User: The target is a response regulator from Microvirga massiliensis, possibly only one domain of it, and the binder is an 80-residue minibinder.

Target sequence: MKPICSRSAFLVAEDDEMLCEMISLFLTKLKYEVIITARGEEALSILEYGEDIAGLYTDIHLGGRVDGWELGAAFHNRWPARPIVYASSRAQSLERVAPTGLFLQKPFALARLTAALMALQADLHLESA

Starting binder, the first parent sequence: MSSAEARKEILKLARKFEKRMRKLGKFAGFDPELLEKALKKKRRYLLKFAPLPGAIEKARKSMKLFEKYMFSPEEIKGFN

The two are predicted to dock like this:
Amino acid sequence: MKPICSRSAFLVAEDDEMLCEMISLFLTKLKYEVIITARGEEALSILEYGEDIAGLYTDIHLGGRVDGWELGAAFHNRWPARPIVYASSRAQSLERVAPTGLFLQKPFALARLTAALMALQADLHLESA
Amino acid sequence: MSSAEARKEILKLARKFEKRMRKLGKFAGFDPELLEKALKKKRRYLLKFAPLPGAIEKARKSMKLFEKYMFSPEEIKGFN
């Protein structure tokens, strides 16, 4: 059962426009409000000062000083139980994947992303934004 | 090839691609409403290649990548 109280925000840190649009379609179907950013520094600011964030998707490489590992760590530190998806076109060591994290090597079927989020959302019951 | 000619060719390729995606979607049991929304966005995105060098090759690569994000390797292989 999905919460009805409010739409939860999902942060997407990705600089590929088409992939952002596709991820947004899938997340919107899950009733998330989607916040898109192409830069790690902007994403980090949103995590520090922004609204309640229900989950994070981040590319490892964002073309700046802040990468997806740093974003994942900052997000996990603030919301330890919430999901993180890390994505990369390259193989990565999984040592830095947060306990609530999933690593997806690009390209990946977006159904894998949404299935993982649906499973977590069912476990949370009424955790609202 | 002019931008206008590239645009025409991309639209031709997109229509053929979209027909294939709908058949694959039906085969795989993909949510048809979600697929149609994704195809509409993809067509708009593909047209952005028209003024670029290598427009047709870029469009073909982009279509192949879209297929991989929408469907699993098992679904694609089973359909082919």
């Amino acid at each position: 059962m999905k919460p009805i109280c409010s739409r939860s925000a999902f942060l997407v840190a990705e600089d590929d426009e088409m992939l952002c649009e596709m991820i947004s379609l899938f997340l919107t179907k899950l009733k998330y409000e989607v916040i898109i950013t192409a830069r790690g520094e902007e994403a980090l600011s949103i995590l520090e000062y922004g609204e309640d964030i229900a989950g994070l998707y981040t590319d490892i490489h964002l073309g700046g000083r802040v990468d997806g590992w740093e974003l994942g760590a900052a997000f996990h530190n603030r919301w330890p139980a919430r999901p993180i998806v890390y994505a990369s076109s390259r193989a990565q060591s999984l040592e830095r994947v947060a306990p609530t994290g999933l690593f997806l090597q690009k390209p990946f079927a977006l159904a894998r992303l949404t299935a993982a989020l649906m499973a977590l959302q069912a476990d949370l019951h009424l955790e609202s934004a | 090839m002019s931008s206008a000619e590239a645009r025409k060719e991309i639209l031709k390729l997109a229509r053929k691609f979209e027909k294939r995606m709908r058949k694959l979607g039906k085969f795989a049991g993909f949510d048809p409403e979600l697929l149609e929304k994704a195809l509409k966005k993809k067509r708009r995105y593909l047209l952005k290649f028209a003024p670029l060098p290598g427009a047709i090759e870029k469009a073909r690569k982009s279509m192949k990548l879209f297929e991989k994000y929408m469907f699993s390797p098992e679904e694609i292989k089973g359909f082919n």

All the structures here, and all the verdicts on binding, are computed predictions rather than measurements.

The first variant carries three edits: K42Y in the binder's helix 2, and K68M and Y69M in its helix 3. How does it fare?

Model: It is predicted to be strongly damaging, so the parent sequence stays as it is. Before the edits, the binder's Y69 lies against the target's L19, P107, F108 and L110, and its backbone hydrogen-bonds to the backbone of L110. M69 keeps that backbone bond but touches only M22 with its side chain. K68 rests on the target's P107, while M68 makes just a marginal contact with A109. Y42 still meets M18, as K42 did. The binder also shifts in its modelled position, and its D31 loses a salt bridge with the target's K29. A fair inference is that losing the broad aromatic contact at 69 hurts, but three edits came together and none can be blamed alone.

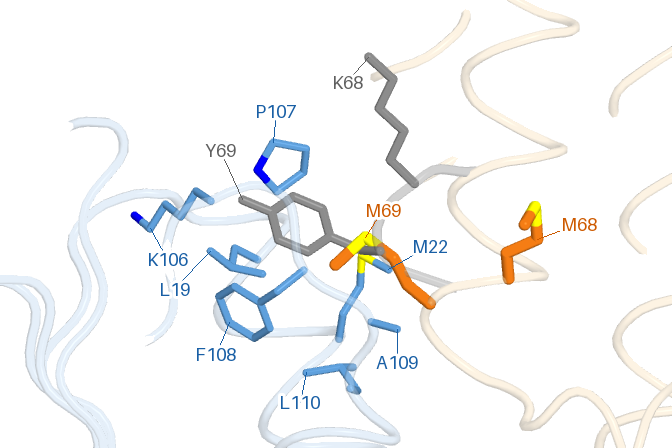
Close-up of Y69M and K68M, with the old side chains in gray, the new ones in orange and target residues including L19, P107, F108 and L110 in blue. The close-ups each come from a single predicted structure, whose polar contacts are dashed; the discussion ignores those that don't recur across predictions.

User: Next, from the same parent sequence: K42W and Y45F in helix 2, with L65G in helix 3.

Model: By the model, this variant is far less likely to bind, and none of its edits is kept. In the parent sequence, K42 touches the target's M18, Y45 covers E17 and M18, and L65 sits against P107. With the edits, the model finds no dependable placement for the binder, so there are no new contacts to compare. Glycine has no side chain to replace leucine's nonpolar surface and tends to loosen helices, which may contribute. The trial cannot separate that from the other two edits.

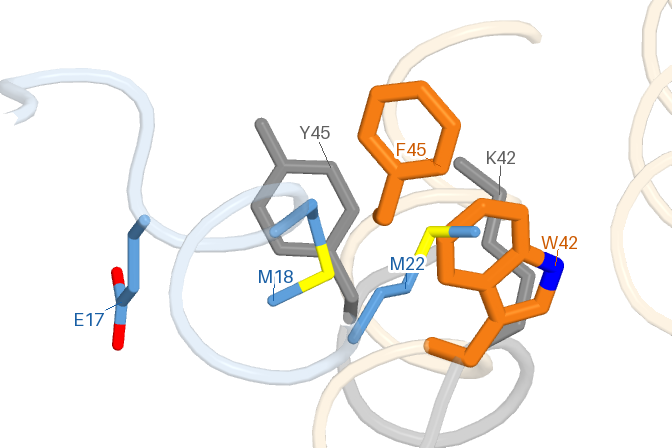
Close-up of K42W and Y45F, with the target's E17, M18 and M22.

User: What about a single edit in helix 2, K41R? Both side chains are positively charged.

Model: It is computed to be strongly unfavorable here, despite the matching charge. K41 lies against the target's L25 in the parent sequence, which remains unchanged. The variant again has no reliable modelled position, so the contacts cannot explain the result. Arginine is larger than lysine, but whether size is the problem is left open.

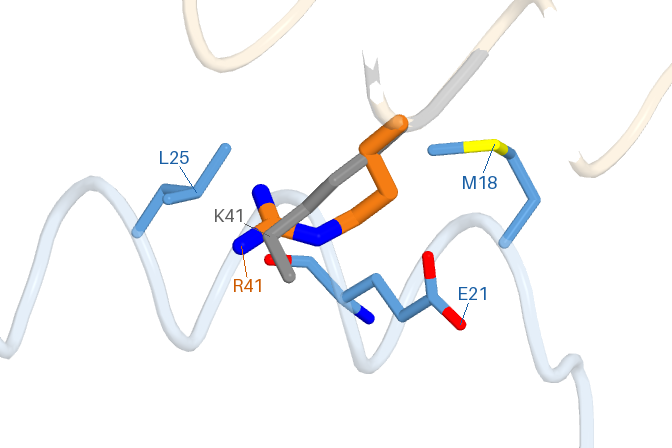
Close-up of K41R, laid onto the earlier design's pose, with the target's M18, E21 and L25.

User: And S72T, in the loop near the binder's C-terminal end?

Model: That one is predicted to be tolerated, with about the same result as before; it is not carried forward. S72 only grazes the target's A109, whereas T72 rests against it more fully. Meanwhile the binder's M70 loses its contact with M22. Threonine's extra methyl group plausibly accounts for the added contact, but the prediction shows no clear benefit from it.

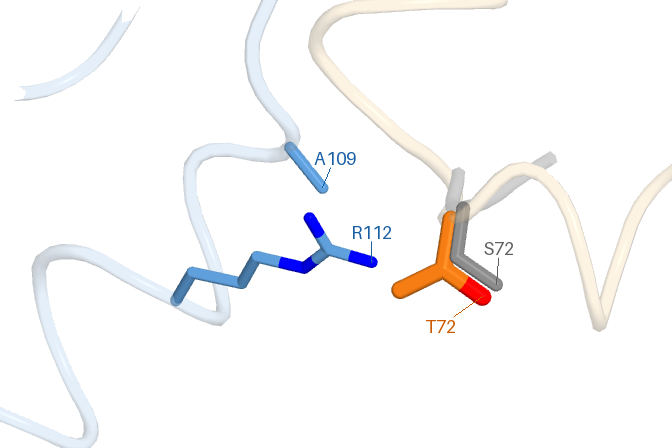
Close-up of S72T, with the target's A109 and R112.

User: Back to position 42 in helix 2, this time with K42M alone.

Model: The edit is predicted to be plainly advantageous, and it joins the parent sequence. Both K42 and M42 sit against the target's M18. What changes is the chemistry: a charged side chain gives way to a nonpolar one beside a nonpolar methionine, which is the likely reason for the gain. Nearby, the binder's K41 now also reaches M22, and Y69 reaches M18.

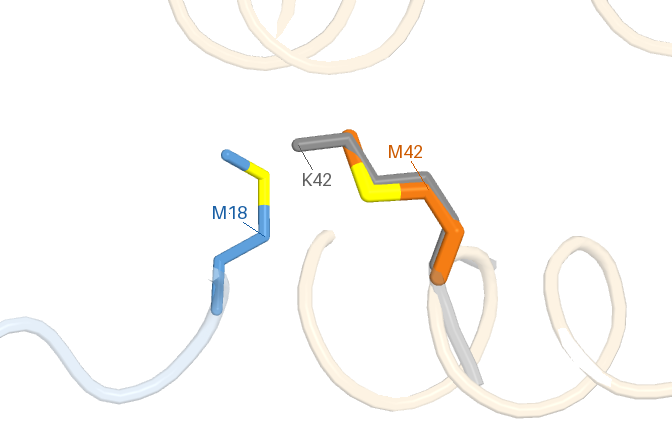
Close-up of K42M, with the target's M18.

User: With M42 in place, consider L34W and K37F in helix 2 together with F66L in helix 3.

Model: This combination is far less likely to bind, by the model, and the parent sequence does not change. The direct contacts largely survive: W34 still covers the target's L25 and F26 and adds K29, F37 stays on L25, and L66 keeps M22 while adding M18. The losses lie around them. The binder's D31 no longer forms its salt bridge with the target's K29, K41 leaves M22, and Y45 leaves E17. Perhaps the bulky aromatics at 34 and 37 disturb their neighbors, though the trial does not isolate them.

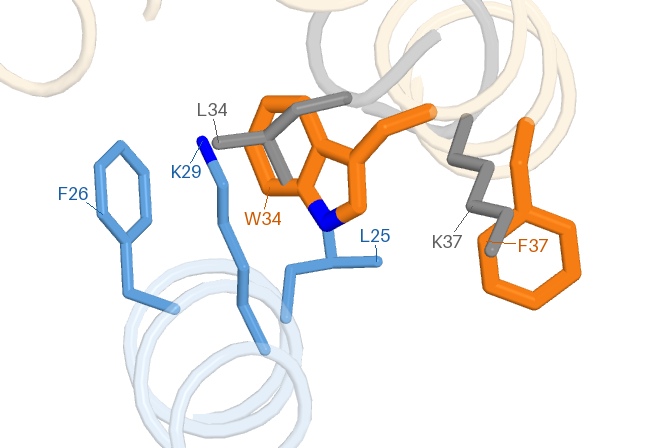
Close-up of L34W and K37F, with the target's L25, F26 and K29.

User: Now Y45F alone, which removes only a hydroxyl group from that helix 2 side chain.

Model: The model rates it about level with the parent sequence, so the edit is predicted to be tolerated, though it is not adopted. Y45 and F45 both lie against the target's E17 and M18. The aromatic ring seems to be what counts here, with the hydroxyl adding little.

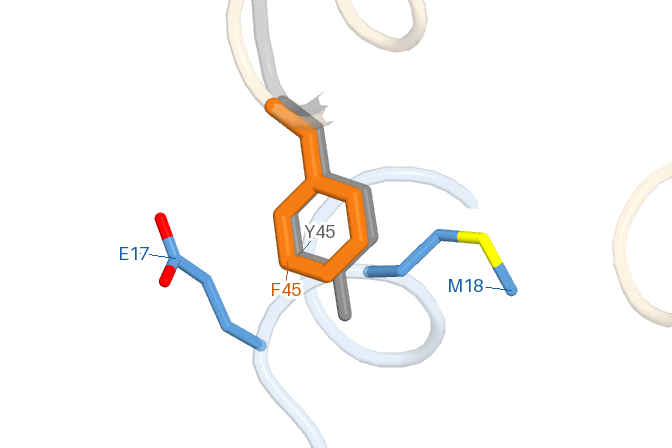
Close-up of Y45F, with the target's E17 and M18.

User: Another set of three: K37E and K41R in helix 2, and K68Q in helix 3. K41R reappears, now in different company.

Model: Together they are computed to be plainly favorable, and all three enter the parent sequence. E37 keeps K37's contact with the target's L25, and Q68 keeps K68's contact with P107. R41 retains the salt bridge that K41 makes with the target's E21 and still touches L25, although it gives up M22. With the contacts so similar, a reduced crowd of positive charges on the binder is one possible reason. K41R failed by itself in the starting design, so its value appears to depend on the surrounding sequence, and no single edit here earns the credit.

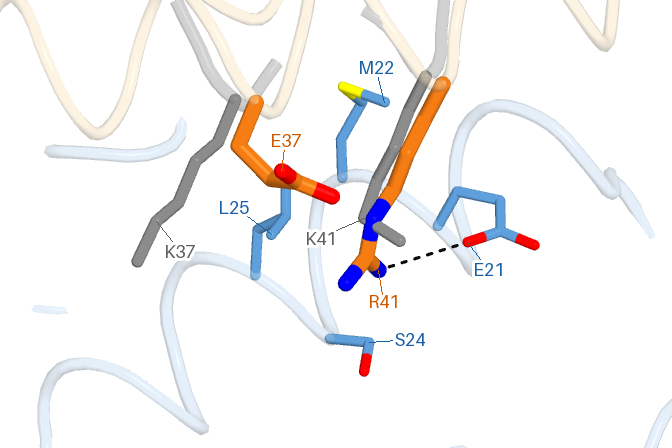
Close-up of K41R and K37E, with the target's E21, M22, S24 and L25.

User: From that new parent sequence, try F30W in the loop before helix 2, Y45Q in helix 2 and F66M in helix 3.

Model: The set is predicted to be damaging, by a plain margin, and is dropped. W30 stays on the target's F26, as F30 did. Q45 still touches E17 and M18 and adds E21. M66 moves from M22 to M18. Elsewhere the binder's L34 trades F26 for K29, and K48 no longer lies along E17. Swapping aromatic rings for flexible chains at 45 and 66 may weaken the fit, but the contributions cannot be separated.

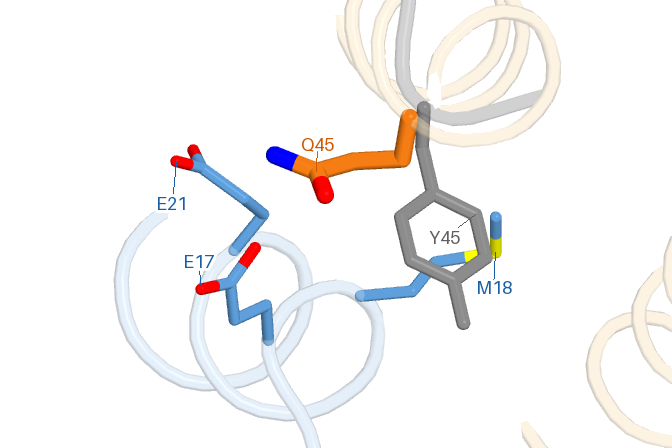
Close-up of Y45Q, with the target's E17, M18 and E21.

User: How about K48N in helix 2, L65E in helix 3 and F71L in the loop after it?

Model: By the model, this variant is much less likely to bind, so the parent sequence holds. K48 lies along the target's E17 and forms a salt bridge with it; N48 has no lasting contact with the target. L65 only brushes M18, but E65 brings a negative charge close to the target's D16. F71 and L71 both make slight contact with A109. The inference is electrostatic: an attraction is lost and a repulsion gained, though the two edits are not tested apart.

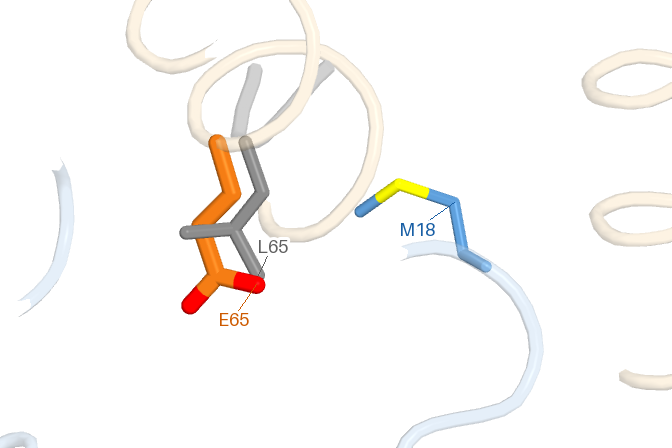
Close-up of L65E, with the target's M18.

User: Y69M was in the first variant. What happens when it is the only edit?

Model: Alone, it is computed to be unfavorable, plainly though not drastically, and Y69 stays. Y69 touches the target's M18, L19, P107, F108 and L110. M69 holds on to M18, L19 and L110 and gains M22, but loses P107 and F108. The backbone hydrogen bond to L110 survives, so that bond is not enough to preserve the result. Tyrosine's broad aromatic face probably suits this nonpolar patch better than methionine's narrow chain.

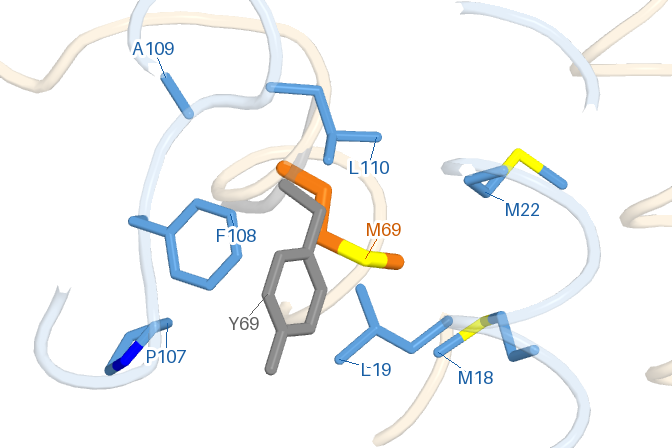
Close-up of Y69M, with the target's M18, L19, M22, P107, F108, A109 and L110.

User: Then three edits toward the binder's C-terminal end: F66L and Q68W in helix 3, and S72F in the loop.

Model: The variant is less likely to bind, by the model, with a plain drop, and nothing is carried forward. L66 keeps F66's contact with the target's M22, W68 keeps Q68's contact with P107, and F72 settles against A109, which S72 only skims. The one listed loss is the binder's R41 no longer lying against E21. These contacts do not really explain the decline; more nonpolar surface has simply not brought a better prediction.

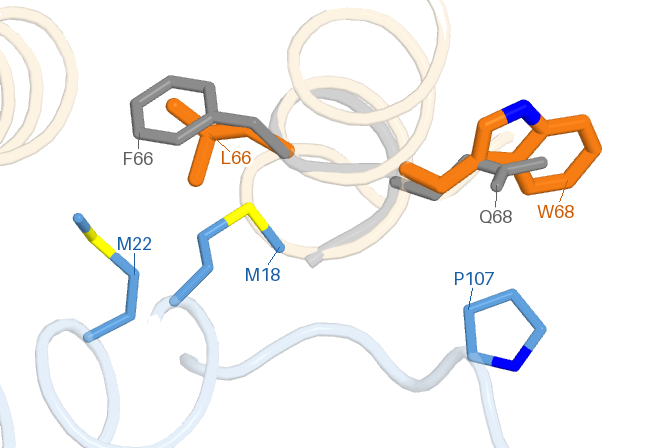
Close-up of Q68W and F66L, with the target's M18, M22 and P107.

User: What do E37L and M42V in helix 2 do alongside F66S in helix 3?

Model: They are predicted to be damaging as a group, again plainly, and the parent sequence is kept. L37 remains on the target's L25, where E37 was. V42 loses M42's contact with M18 and only skims M22. S66 touches M18 in place of F66's contact with M22. The binder's K48 also leaves E17, and M70 leaves F26. Shorter side chains at 42 and 66 probably cover less of the target's methionine surface, but the share owed to each edit is unknown.

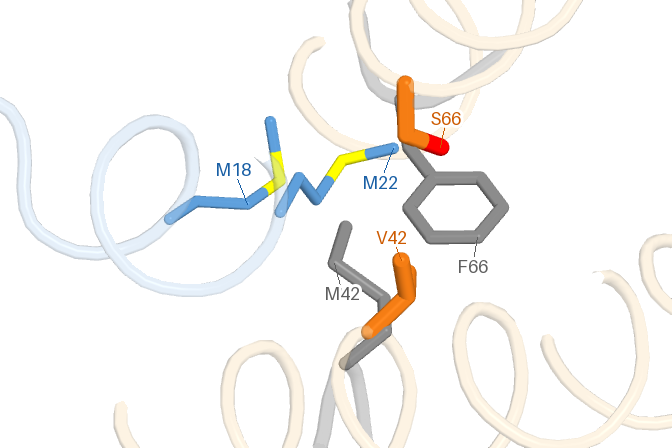
Close-up of F66S and M42V, with the target's M18 and M22.

User: Consider three neighbors: Y69F and M70F in helix 3, and F71Y in the following loop.

Model: This is computed to be strongly unfavorable, and none of the three is adopted. Yet F69 keeps L19, P107, F108 and L110 on the target, along with the backbone hydrogen bond to L110; it gains K106 and loses M18. F70 keeps M70's contact with F26 and adds M22. Y71, like F71, barely meets A109. The binder's A38 does lose M22, but the contacts offer no convincing reason for so large a fall.

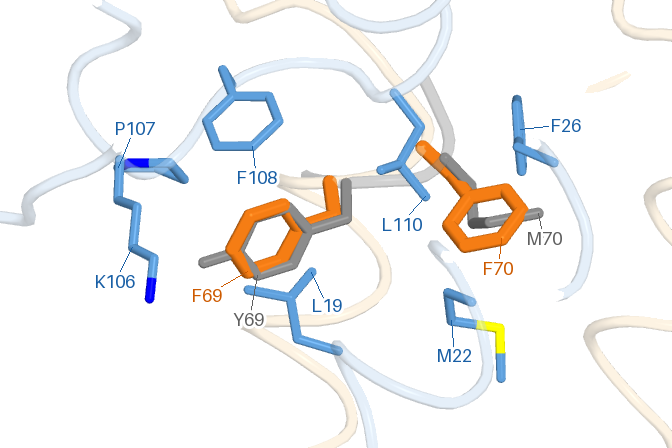
Close-up of Y69F and M70F, with the target's L19, M22, F26, K106, P107, F108 and L110.

User: And E37Y by itself, in helix 2?

Model: It is predicted to be strongly damaging, and E37 remains. Y37 still touches the target's L25, so the direct contact is not what fails. Around it, the binder's A38 loses M22, R41 loses L25, and K48 no longer lies along E17. A large aromatic in place of a smaller charged side chain may be displacing these neighbors.

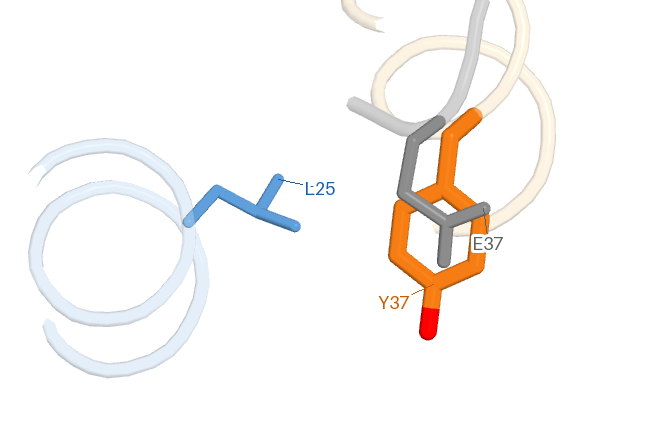
Close-up of E37Y, with the target's L25.

User: Next come A38G and R41L in helix 2, plus F71E in the loop after helix 3.

Model: By the model, the result is far less likely to bind, and the parent sequence stands. A38 touches the target's M22, R41 touches L25 and pairs its charge with E21, and F71 is only marginally in contact with A109. The edited binder has no trustworthy placement, so its new contacts are unknown. Leucine cannot make arginine's salt bridge with E21, which is one likely cost among three untested shares.

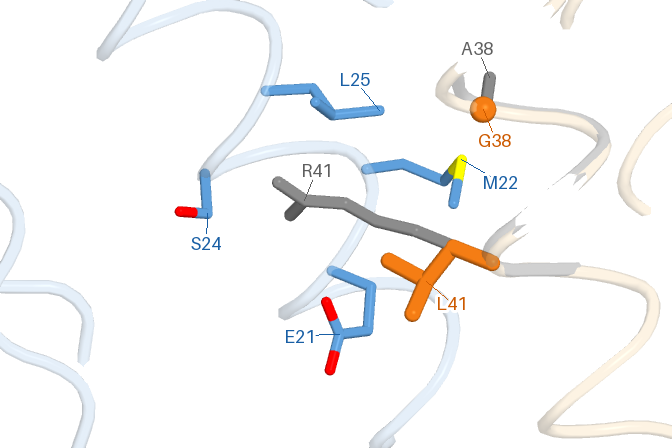
Close-up of R41L and A38G, laid onto the earlier design's pose, with the target's E21, M22, S24 and L25.

User: What about K48S in helix 2 and S62D in helix 3, with F71E again?

Model: That variant is computed to be strongly unfavorable too, and its edits are left out. K48 makes a salt bridge with the target's E17, S62 just grazes M18, and F71 is at the margin by A109. Once more the model reaches no dependable position. Serine carries no charge to pair with E17, a plausible part of the loss, but this trial does not isolate it.

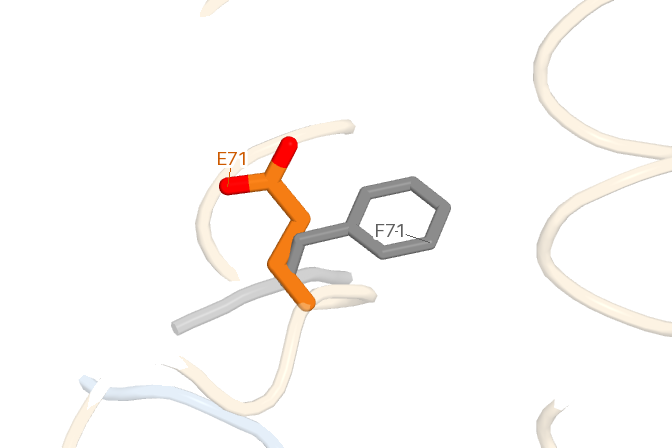
Close-up of F71E, with no target residue near enough to be drawn.

User: Which sequence is the overall best, then?

Model: It is the parent sequence formed by K42M followed by K37E, K41R and K68Q. The model rates it far more favorably than the starting design.

Final binder: MSSAEARKEILKLARKFEKRMRKLGKFAGFDPELLEEALKRMRRYLLKFAPLPGAIEKARKSMKLFEQYMFSPEEIKGFN

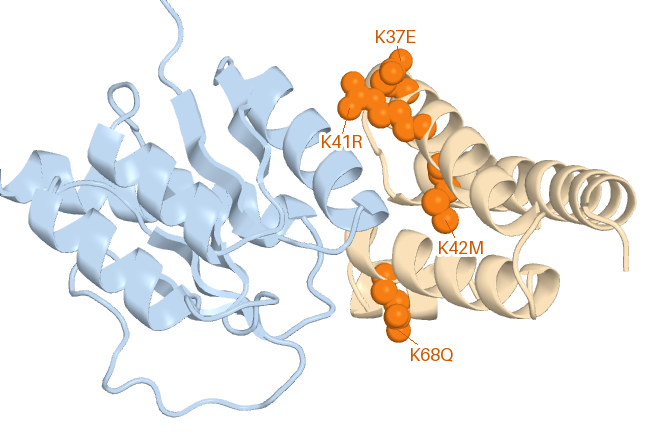
The whole final complex, with the target in pale blue, the binder in pale orange and the side chains that differ from the start as orange spheres.

User: What does this target want from a binder?

Model: The predictions favor nonpolar side chains over its methionine, leucine and phenylalanine surface, framed by well-placed charges.

In helix 3, Y69 is a central contact, spanning M18, L19, P107, F108 and L110 on the target. Methionine there is predicted to be worse even alone; phenylalanine appears only in a failed group, so its own effect is open. F66, against M22, is also best left: leucine, methionine and serine all occur in losing groups, though never alone. Position 68, beside P107, accepts glutamine in the best design.

In helix 2, position 42 favors methionine against M18. Tyrosine, tryptophan and valine there come only in losing combinations. Position 45 favors an aromatic ring, with tyrosine and phenylalanine nearly equal. L34 belongs against L25 and F26.

For charge, the predictions favor a positive side chain at 48 facing E17, and one at 41 facing E21. Arginine at 41 works in the best design but not alone in the starting one, so context matters. In the loop before helix 2, D31 pairs with K29 while F30 covers F26.

What to avoid is a bulky aromatic at 37, where tyrosine alone is strongly damaging by prediction, and probably a negative charge at 65, near the target's D16. The broader caution is that keeping a contact does not guarantee a good prediction: several variants hold most of theirs and still fall.